Changing a nanobody against a bacterial nuclear transport factor 2 family protein

The target is a bacterial protein of the nuclear transport factor 2 family, or possibly one domain of it: MNRLIAALFALLATTAAAQDTDAEGELRQLLDEFMAGASANDAEMHDRFWSEDLVYTSSSGKRFGKAEIMQGLAEAPAEPEQAGPTYSARAVETRVFGDTAVITFTLVASTDGDEETRYFNTGVFRLDSDQWRAVAWQATKAVD

The starting binder is a nanobody of 112 residues: EVQLVESGGGLVQAGGSLRLSCVASGIFPGLDNMAWYRQPPGNERDWVATILDDTIYYADSVKGRFTVSRDNAKNTLYLQMNSLEPEDTATYYCWDYDWGIWGQGTLVTVSS

The predicted pose of the binder on its target:
Amino acid sequence: MNRLIAALFALLATTAAAQDTDAEGELRQLLDEFMAGASANDAEMHDRFWSEDLVYTSSSGKRFGKAEIMQGLAEAPAEPEQAGPTYSARAVETRVFGDTAVITFTLVASTDGDEETRYFNTGVFRLDSDQWRAVAWQATKAVD
Amino acid sequence: EVQLVESGGGLVQAGGSLRLSCVASGIFPGLDNMAWYRQPPGNERDWVATILDDTIYYADSVKGRFTVSRDNAKNTLYLQMNSLEPEDTATYYCWDYDWGIWGQGTLVTVSS
Repeated sequence: MNRLIAALFALLATTAAAQDTDAEGELRQLLDEFMAGASANDAEMHDRFWSEDLVYTSSSGKRFGKAEIMQGLAEAPAEPEQAGPTYSARAVETRVFGDTAVITFTLVASTDGDEETRYFNTGVFRLDSDQWRAVAWQATKAVD
Repeated sequence: EVQLVESGGGLVQAGGSLRLSCVASGIFPGLDNMAWYRQPPGNERDWVATILDDTIYYADSVKGRFTVSRDNAKNTLYLQMNSLEPEDTATYYCWDYDWGIWGQGTLVTVSS
């Protein structure tokens, strides 16, 4: 159902270095938790993830905010995990600039080895009261 | 305000065909990230098909019999249903992934 932002992957590393390294780890964990919650249609995770002033631009050129996302989740039925395409994230990169961060990744949708649909995703996060939240999101269909 | 309205449902004999429409109002472009679901009487909604841009995914139960297409100039998503079986009896809904909105549904009844 809402599998455009689904799945996966964490990496834990020992602390060694800069505050940017710590923030990167937090953001990777947040993204992993969000991907798990998005697959489960988890309204609490979406409420945690998006900032109230979010601007979301979809791959179809639609623009909306957190209120529209939360409304859609409230109206969506529960879905079995095995229904529809599966989603994974590849090539996740995080860049931290103080209280602002940018995450880029490739979202991949597929079924049983069928043709993949790939989207380049860019998310901008702001640290607010010790919590990272997405303030801007752009998904664009990969063309190749 | 964006609304989705399904139409084209009705009563059809087994083996028959039916084409459903889902018309989107108020927004554009397009119906690029959409799905069809169905709810059989007394059951939960089941996934039927998903279109993500130019790639279409089908549930195994409808693969080869159902075809999704889209006409962005008319803001319409279609579901062509061929070789209908009584098990296809359901209320059919379209869903927009971007806004997370449902249509109100159109009833398809397939008689044996």

Residues are numbered sequentially along each chain, without an antibody numbering scheme. All structures and binding effects here are predicted by computation, and none is measured in a laboratory.

The site spans several patches of the target. The nanobody's CDR1 loop meets target S59 and S60, and CDR3 lies beside it on target S58, K62 and F64. CDR2 covers target P85, A109 to T111, T117 and Y119, while framework residues touch the target's stretch from E75 to G84. Each mutant is made from the working design, the best so far, and compared with it. At first that is the starting nanobody.

1. In CDR2, T55 forms a hydrogen bond with target T117. What happens in T55V, which keeps the shape but swaps the hydroxyl for a methyl? The predicted effect is strongly negative, and the mutant has no reliable placement on the target. The position may need a polar group, though without a trustworthy structure the lost bond is only a possible cause.

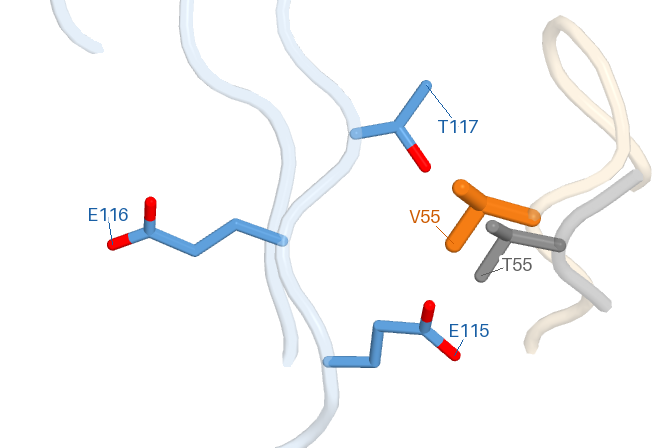
T55V is overlaid on the working design's pose near target E115, E116 and T117, with the old side chain gray, the new one orange and target residues blue. Only one of the repeated predictions is pictured each time, with dashes for its possible hydrogen bonds; a bond that most other predictions lack is treated as absent in the text.

2. Nearby, Y57 rests on target P85, S110 and T111 and hydrogen-bonds to target T117 and the backbone of A109 and E115. How does Y57L fare? The predicted effect is neutral, so tyrosine stays. Leucine gives up those contacts and lies against target A83 and G84, while binder W99 gains a bond to the backbone of target R63. The tyrosine's hydrogen bonds appear to be replaceable.

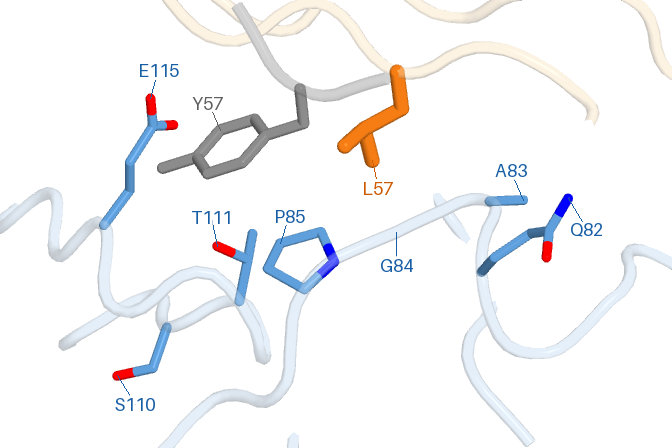
Y57L is shown with target A83, G84, P85, S110 and T111.

3. D98 in CDR3 touches target S58, hydrogen-bonds to target S60 and forms a salt bridge with target K62. What does reversing its charge with D98R do? It has a large negative predicted effect, leaving no dependable model of the complex. A long, positive side chain would plausibly crowd the serines and repel the lysine.

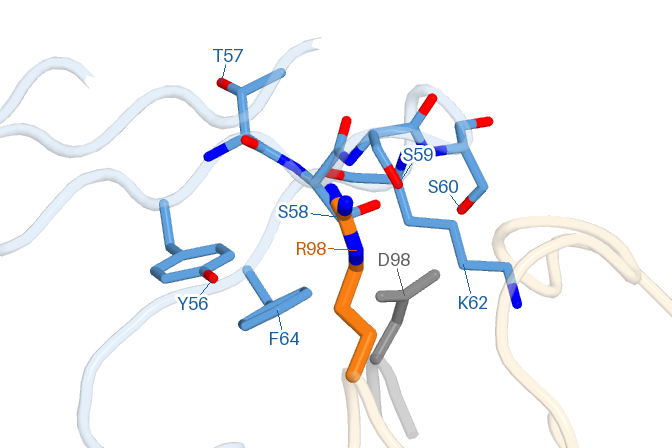
D98R is overlaid on the working design's pose beside target S58, S60 and K62.

4. What about D98T, which offers target S58, S60 and K62 a small, uncharged side chain with a hydroxyl? Again the predicted effect is strongly negative and the binding position uncertain. Being small and polar is apparently not enough, which points to the aspartate's charge or geometry.

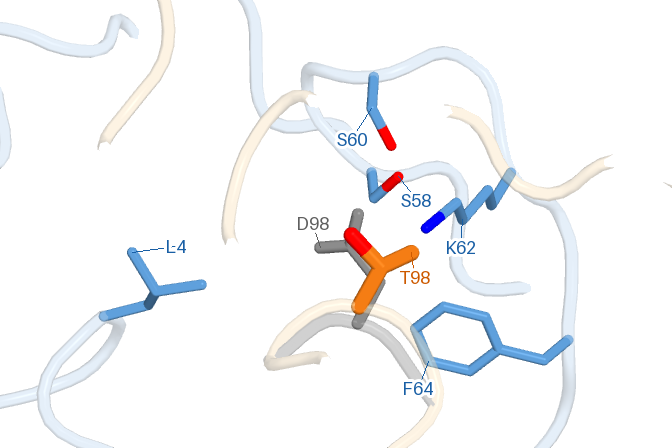
D98T is overlaid on the working design's pose with target S58, S60, K62 and F64.

5. N33 in CDR1 hydrogen-bonds to target S59. What follows from N33D, an acid of almost the same shape? The predicted effect is negative, and no convincing arrangement of the two proteins emerges. Asparagine can donate a hydrogen bond through its side chain and aspartate normally cannot, which may be the difference that counts.

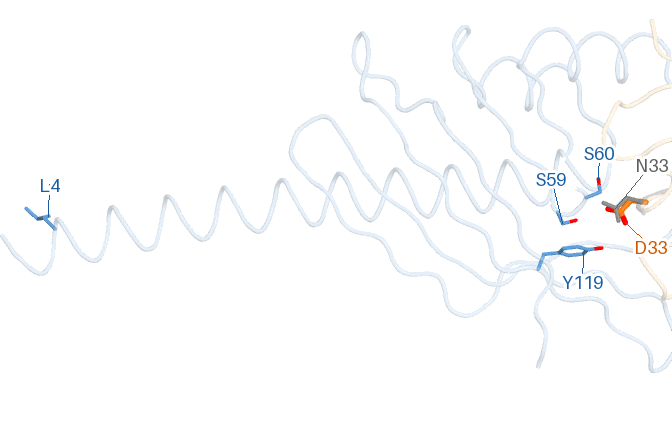
N33D is shown near target S59, S60 and Y119.

6. Its neighbor D32 leans on target S60. How does the charge reversal D32K turn out? The result is a strongly negative predicted effect, with the nanobody's placement left in doubt. One light contact hardly explains so much. Added length, or a positive charge in the region of target K62, may be responsible.

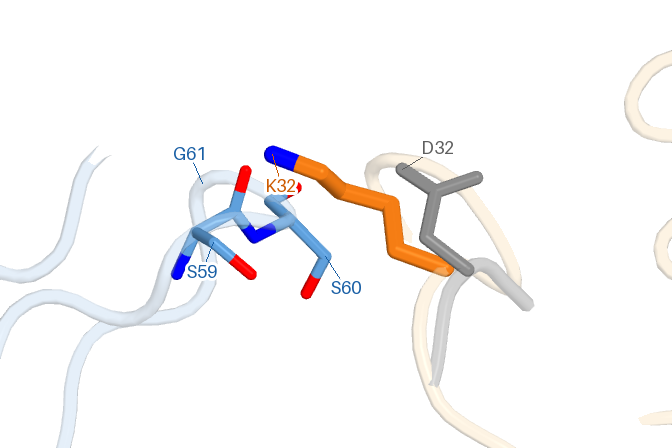
D32K is overlaid on the working design's pose beside target S59, S60 and G61.

7. G100 in CDR3 only grazes target G72 and E75. What happens when G100Y puts a ring there? The predicted effect is positive, and this mutant becomes the working design. The tyrosine settles against target F64 and I69, probably covering hydrophobic surface that glycine cannot reach. Binder R45 also meets target E75. The gain comes despite the loss of binder D98's salt bridge and of contacts from binder D32 and W95.

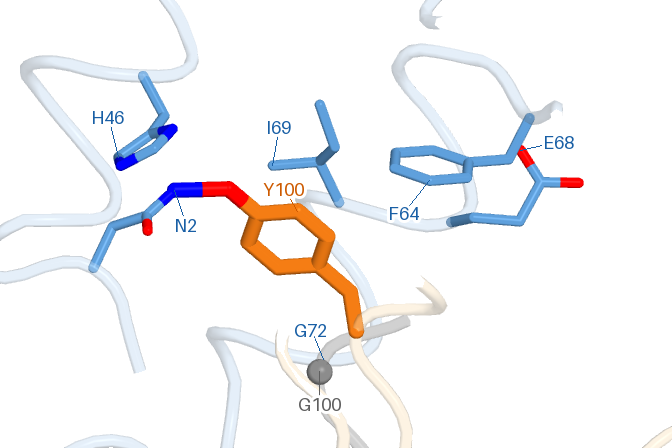
G100Y is shown among target F64, E68, I69 and G72.

8. D98 now touches target S58, S60 and K62 and keeps its hydrogen bond to S60. With the salt bridge absent, how does D98H do? Its predicted effect is negative. Histidine touches only target S58. Binder W99 and W102 pick up contacts, but several others go, including the bond from binder N33 to target S59. Aspartate seems to help seat the loops on the target's serines even without a salt bridge.

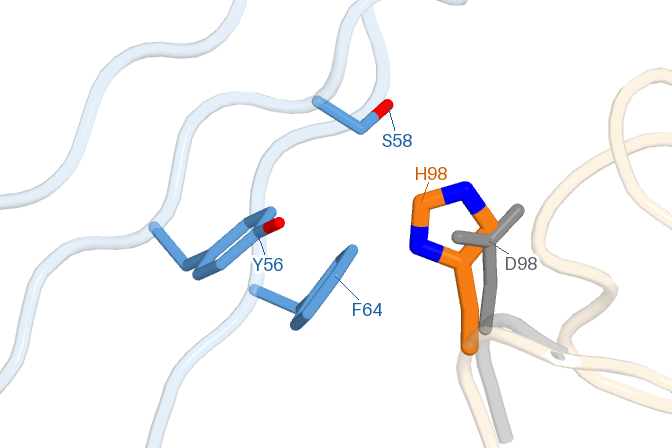
D98H is shown near target Y56, S58 and F64, with the earlier binder overlaid on the mutant's pose.

9. In this working design, N33 hydrogen-bonds to both target S59 and Y119. What does N33D do here? This time the negative predicted effect is large, and the complex again cannot be modelled with confidence. A neutral amide that both donates and accepts hydrogen bonds probably suits these two hydroxyls better than a charge does.

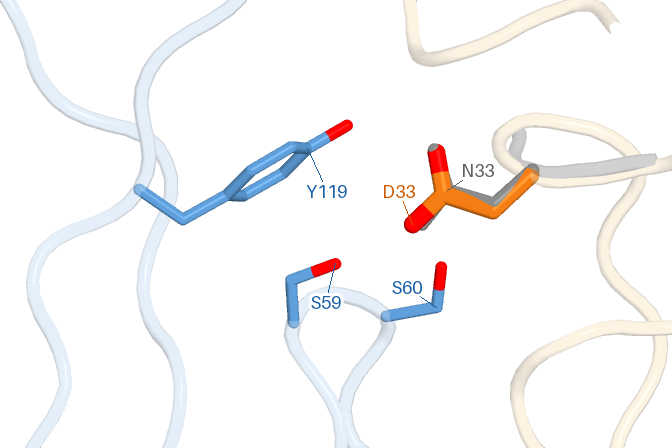
N33D is overlaid on the working design's pose with target S59, S60 and Y119.

10. Tyrosine offers both a broad face and a hydroxyl. What comes of D98Y, in place of the aspartate that meets target S58, S60 and K62? The predicted effect is heavily negative, and the mutant finds no well-defined position. The ring is likely a poor fit for a spot that suits a compact acid.

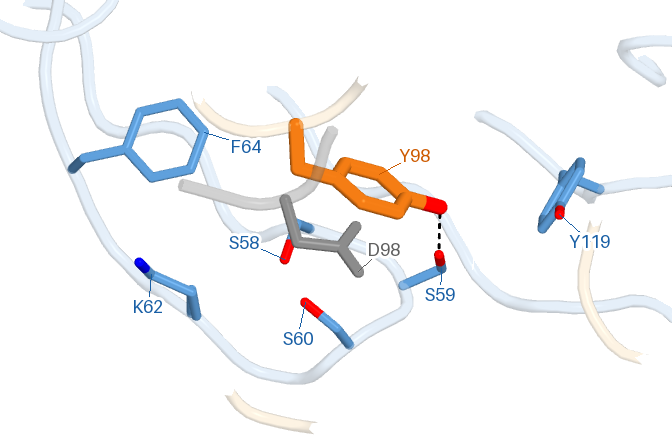
D98Y is shown with target S58, S59, S60, K62 and F64.

11. Y57 currently lies on target P85, S110, T111 and D114, with hydrogen bonds to target A109, E115 and T117. What if Y57F removes just its hydroxyl? A positive predicted effect makes this the working design, with Y100 retained. Phenylalanine loses the hydrogen bonds but fits against target P85, A109, S110, T111 and T117. Since leucine was neutral here, the patch seems to reward a flat, nonpolar ring, perhaps because no hydroxyl has to shed its water.

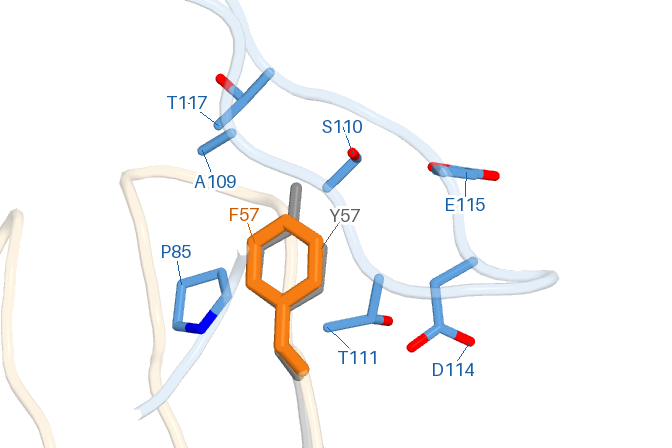
Y57F is shown among target P85, A109, S110, T111 and T117.

12. Y100 covers target F64 and I69. How does the smaller side chain of Y100V compare? There is essentially no predicted effect, and tyrosine is kept. Valine still reaches target F64 and touches target E68 in place of I69. The earlier gain over glycine may therefore come from hydrophobic contact with target F64, without any need for a ring.

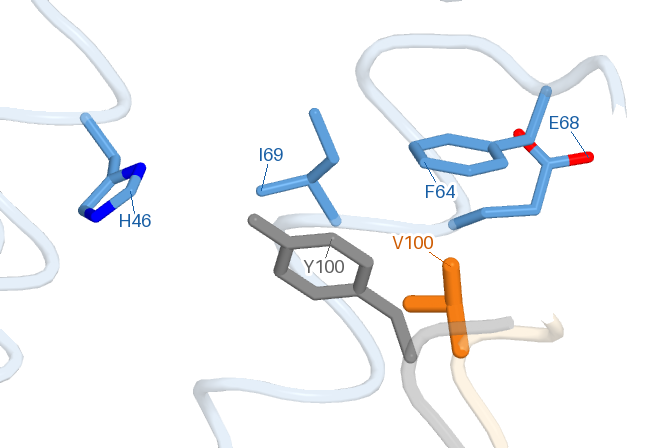
Y100V is shown beside target F64, E68 and I69.

13. With F57 in place, D98 touches target S58 and hydrogen-bonds to target S60. What does D98Y do in this setting? Once more the predicted effect is strongly negative. The tyrosine lies on target S60 and K62, with a backbone hydrogen bond to the latter, but the nanobody shifts. Binder D54 gains a salt bridge to target K141, while binder N33 loses target S59 and binder E44 loses target P77 and A78. Making room for the ring seems to cost more than the new contacts return.

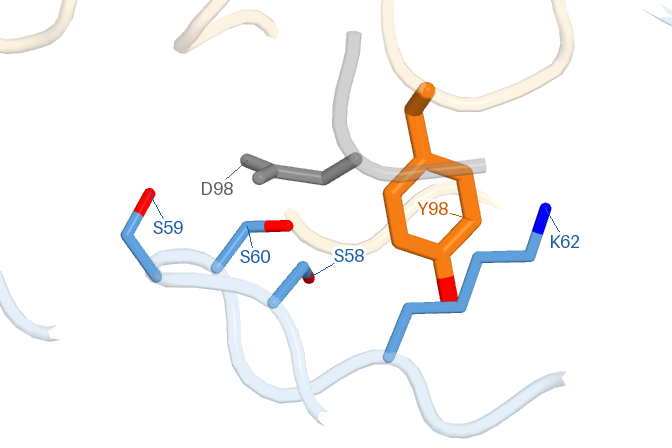
D98Y is shown with target S58, S59, S60 and K62.

14. Next door in CDR3, Y97 makes only glancing contact with target P85 and Y87. What is the result of Y97V? The predicted effect is positive, and V97 joins F57 and Y100 in the working design. Valine itself merely brushes target Y87, so the benefit looks indirect. Binder W95 moves from target G72 to N41, binder W99 gains target F64, and binder Y100 gains target L73. Removing an underused ring may let the loop settle more closely.

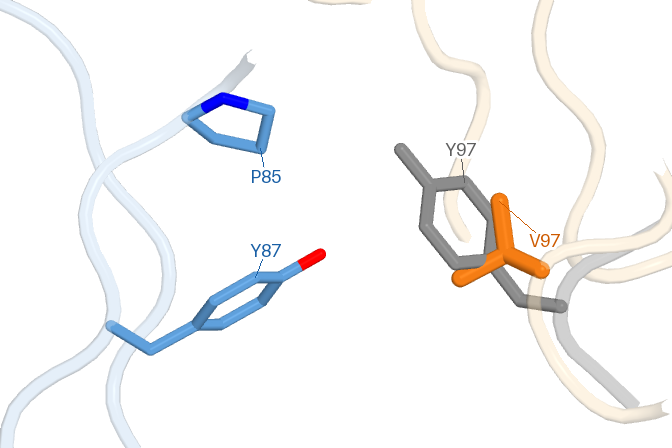
Y97V is shown near target P85 and Y87.

15. L52 in CDR2 sits against target T117 and Y119. What happens when L52G removes its side chain? The predicted effect is large and negative. Glycine makes no lasting contact, binder D53 loses its hydrogen bond to target Y119, and binder F57 leaves target T117. Binder T55 regains its bond to target T117, but that does not compensate. Leucine probably both fills this spot and positions its neighbors.

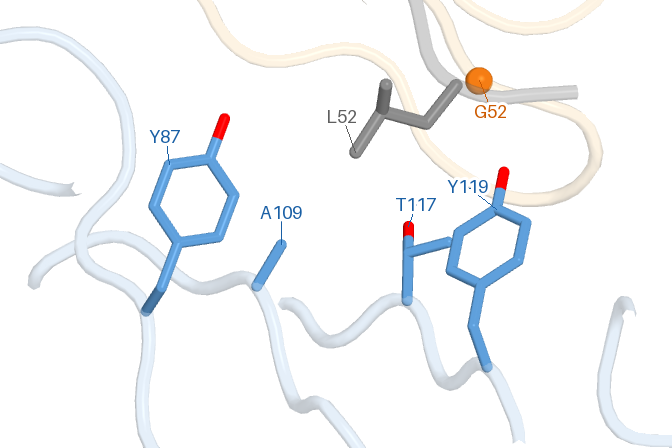
L52G is shown with target Y87, A109, T117 and Y119.

16. W95 in CDR3 now rests on target N41. How does W95E, trading a large ring for an acid, fare? It has a negative predicted effect. Glutamate finds no stable partner, binder Y37 loses its hydrogen bond to target N41, and binder Y100 slips from target F64 and I69 to G72. Binder D98 recovers its salt bridge, but the tryptophan's bulk seems to matter more, perhaps as a brace for the loop.

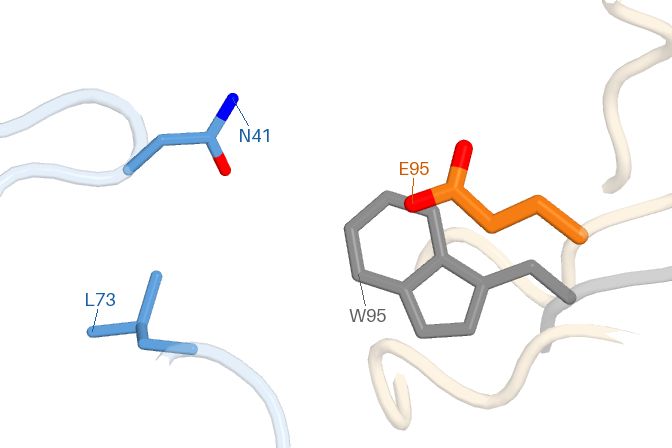
W95E is shown near target N41 and L73.

17. G30 in CDR1 hydrogen-bonds to target K62 through its backbone. What does adding a side chain with G30V change? The predicted effect is neutral, so glycine remains. Valine keeps the backbone bond and adds a contact with target S60. There is room for it, but a small polar serine probably offers little to a hydrophobic group.

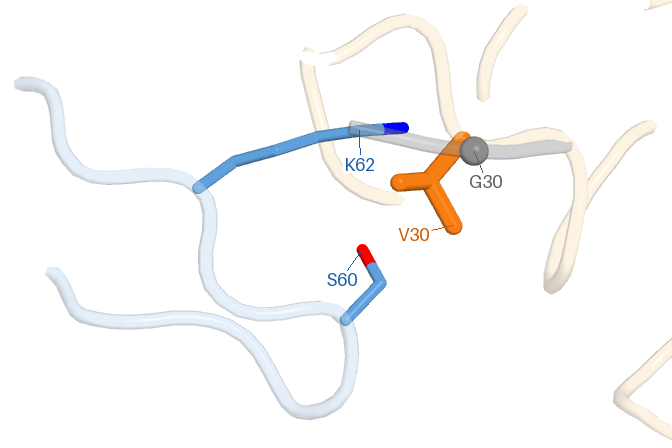
G30V is shown beside target S60 and K62.

18. What if L52, lying on target T117 and Y119, takes on a charge at similar size in L52E? The predicted effect is strongly negative. Glutamate touches target T117 and hydrogen-bonds to target Y87, and binder D53 gains a salt bridge to target K141. Yet, as with glycine, binder D53 loses target Y119 and binder F57 loses target T117. New polar bonds apparently cannot replace leucine's nonpolar fit.

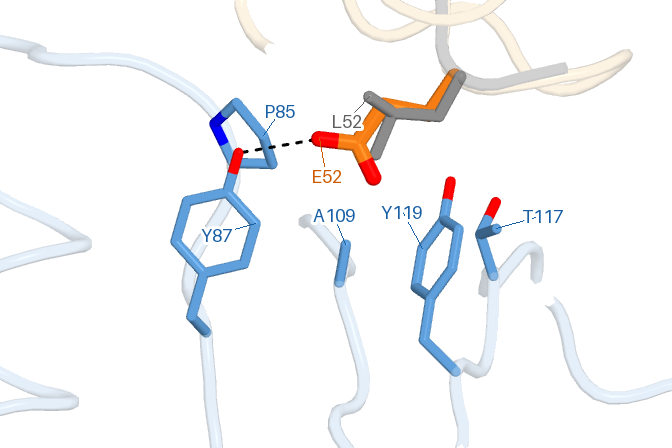
L52E is shown among target Y87, A109, T117 and Y119.

The best design overall is Y57F+Y97V+G100Y. Its predicted advantage over the starting nanobody is large, and its interface is modelled with confidence.

Its sequence is: EVQLVESGGGLVQAGGSLRLSCVASGIFPGLDNMAWYRQPPGNERDWVATILDDTIFYADSVKGRFTVSRDNAKNTLYLQMNSLEPEDTATYYCWDVDWYIWGQGTLVTVSS

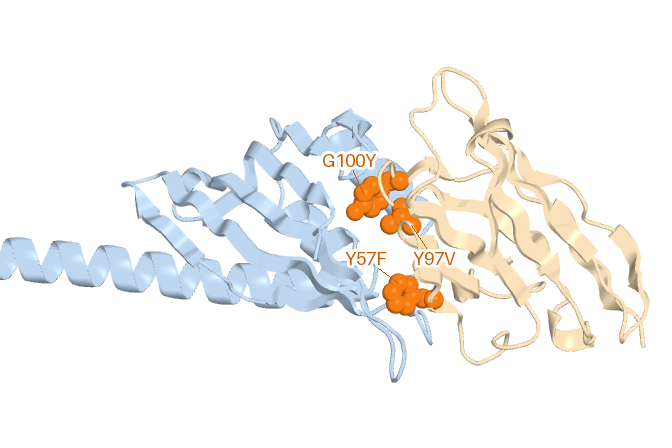
The whole final complex is shown with the target pale blue, the binder pale orange and the side chains that differ from the start as orange spheres.

For this target, the predictions favor a polar center flanked by hydrophobic contacts. At target S58 to K62, they favor aspartate at binder position 98 over arginine, threonine, histidine or tyrosine, along with asparagine at 33 and aspartate at 32. An acid at 33 or a lysine at 32 is best avoided, while 30 accepts glycine or valine.

On one flank, around target P85, T117 and Y119, they favor phenylalanine at binder position 57 and leucine at 52, where glycine and glutamate are both costly. Threonine is preferred to valine at 55, although its hydrogen bond does not persist in the best design. On the other flank, target F64 and its neighboring helix call for a hydrophobic side chain at binder position 100, either tyrosine or valine. The predictions also favor tryptophan over glutamate at 95 and the smaller valine over tyrosine at 97, both apparently for how they seat CDR3. An extra hydrogen bond or salt bridge is a poor trade when it disturbs that packing or the contacts with the target's serines.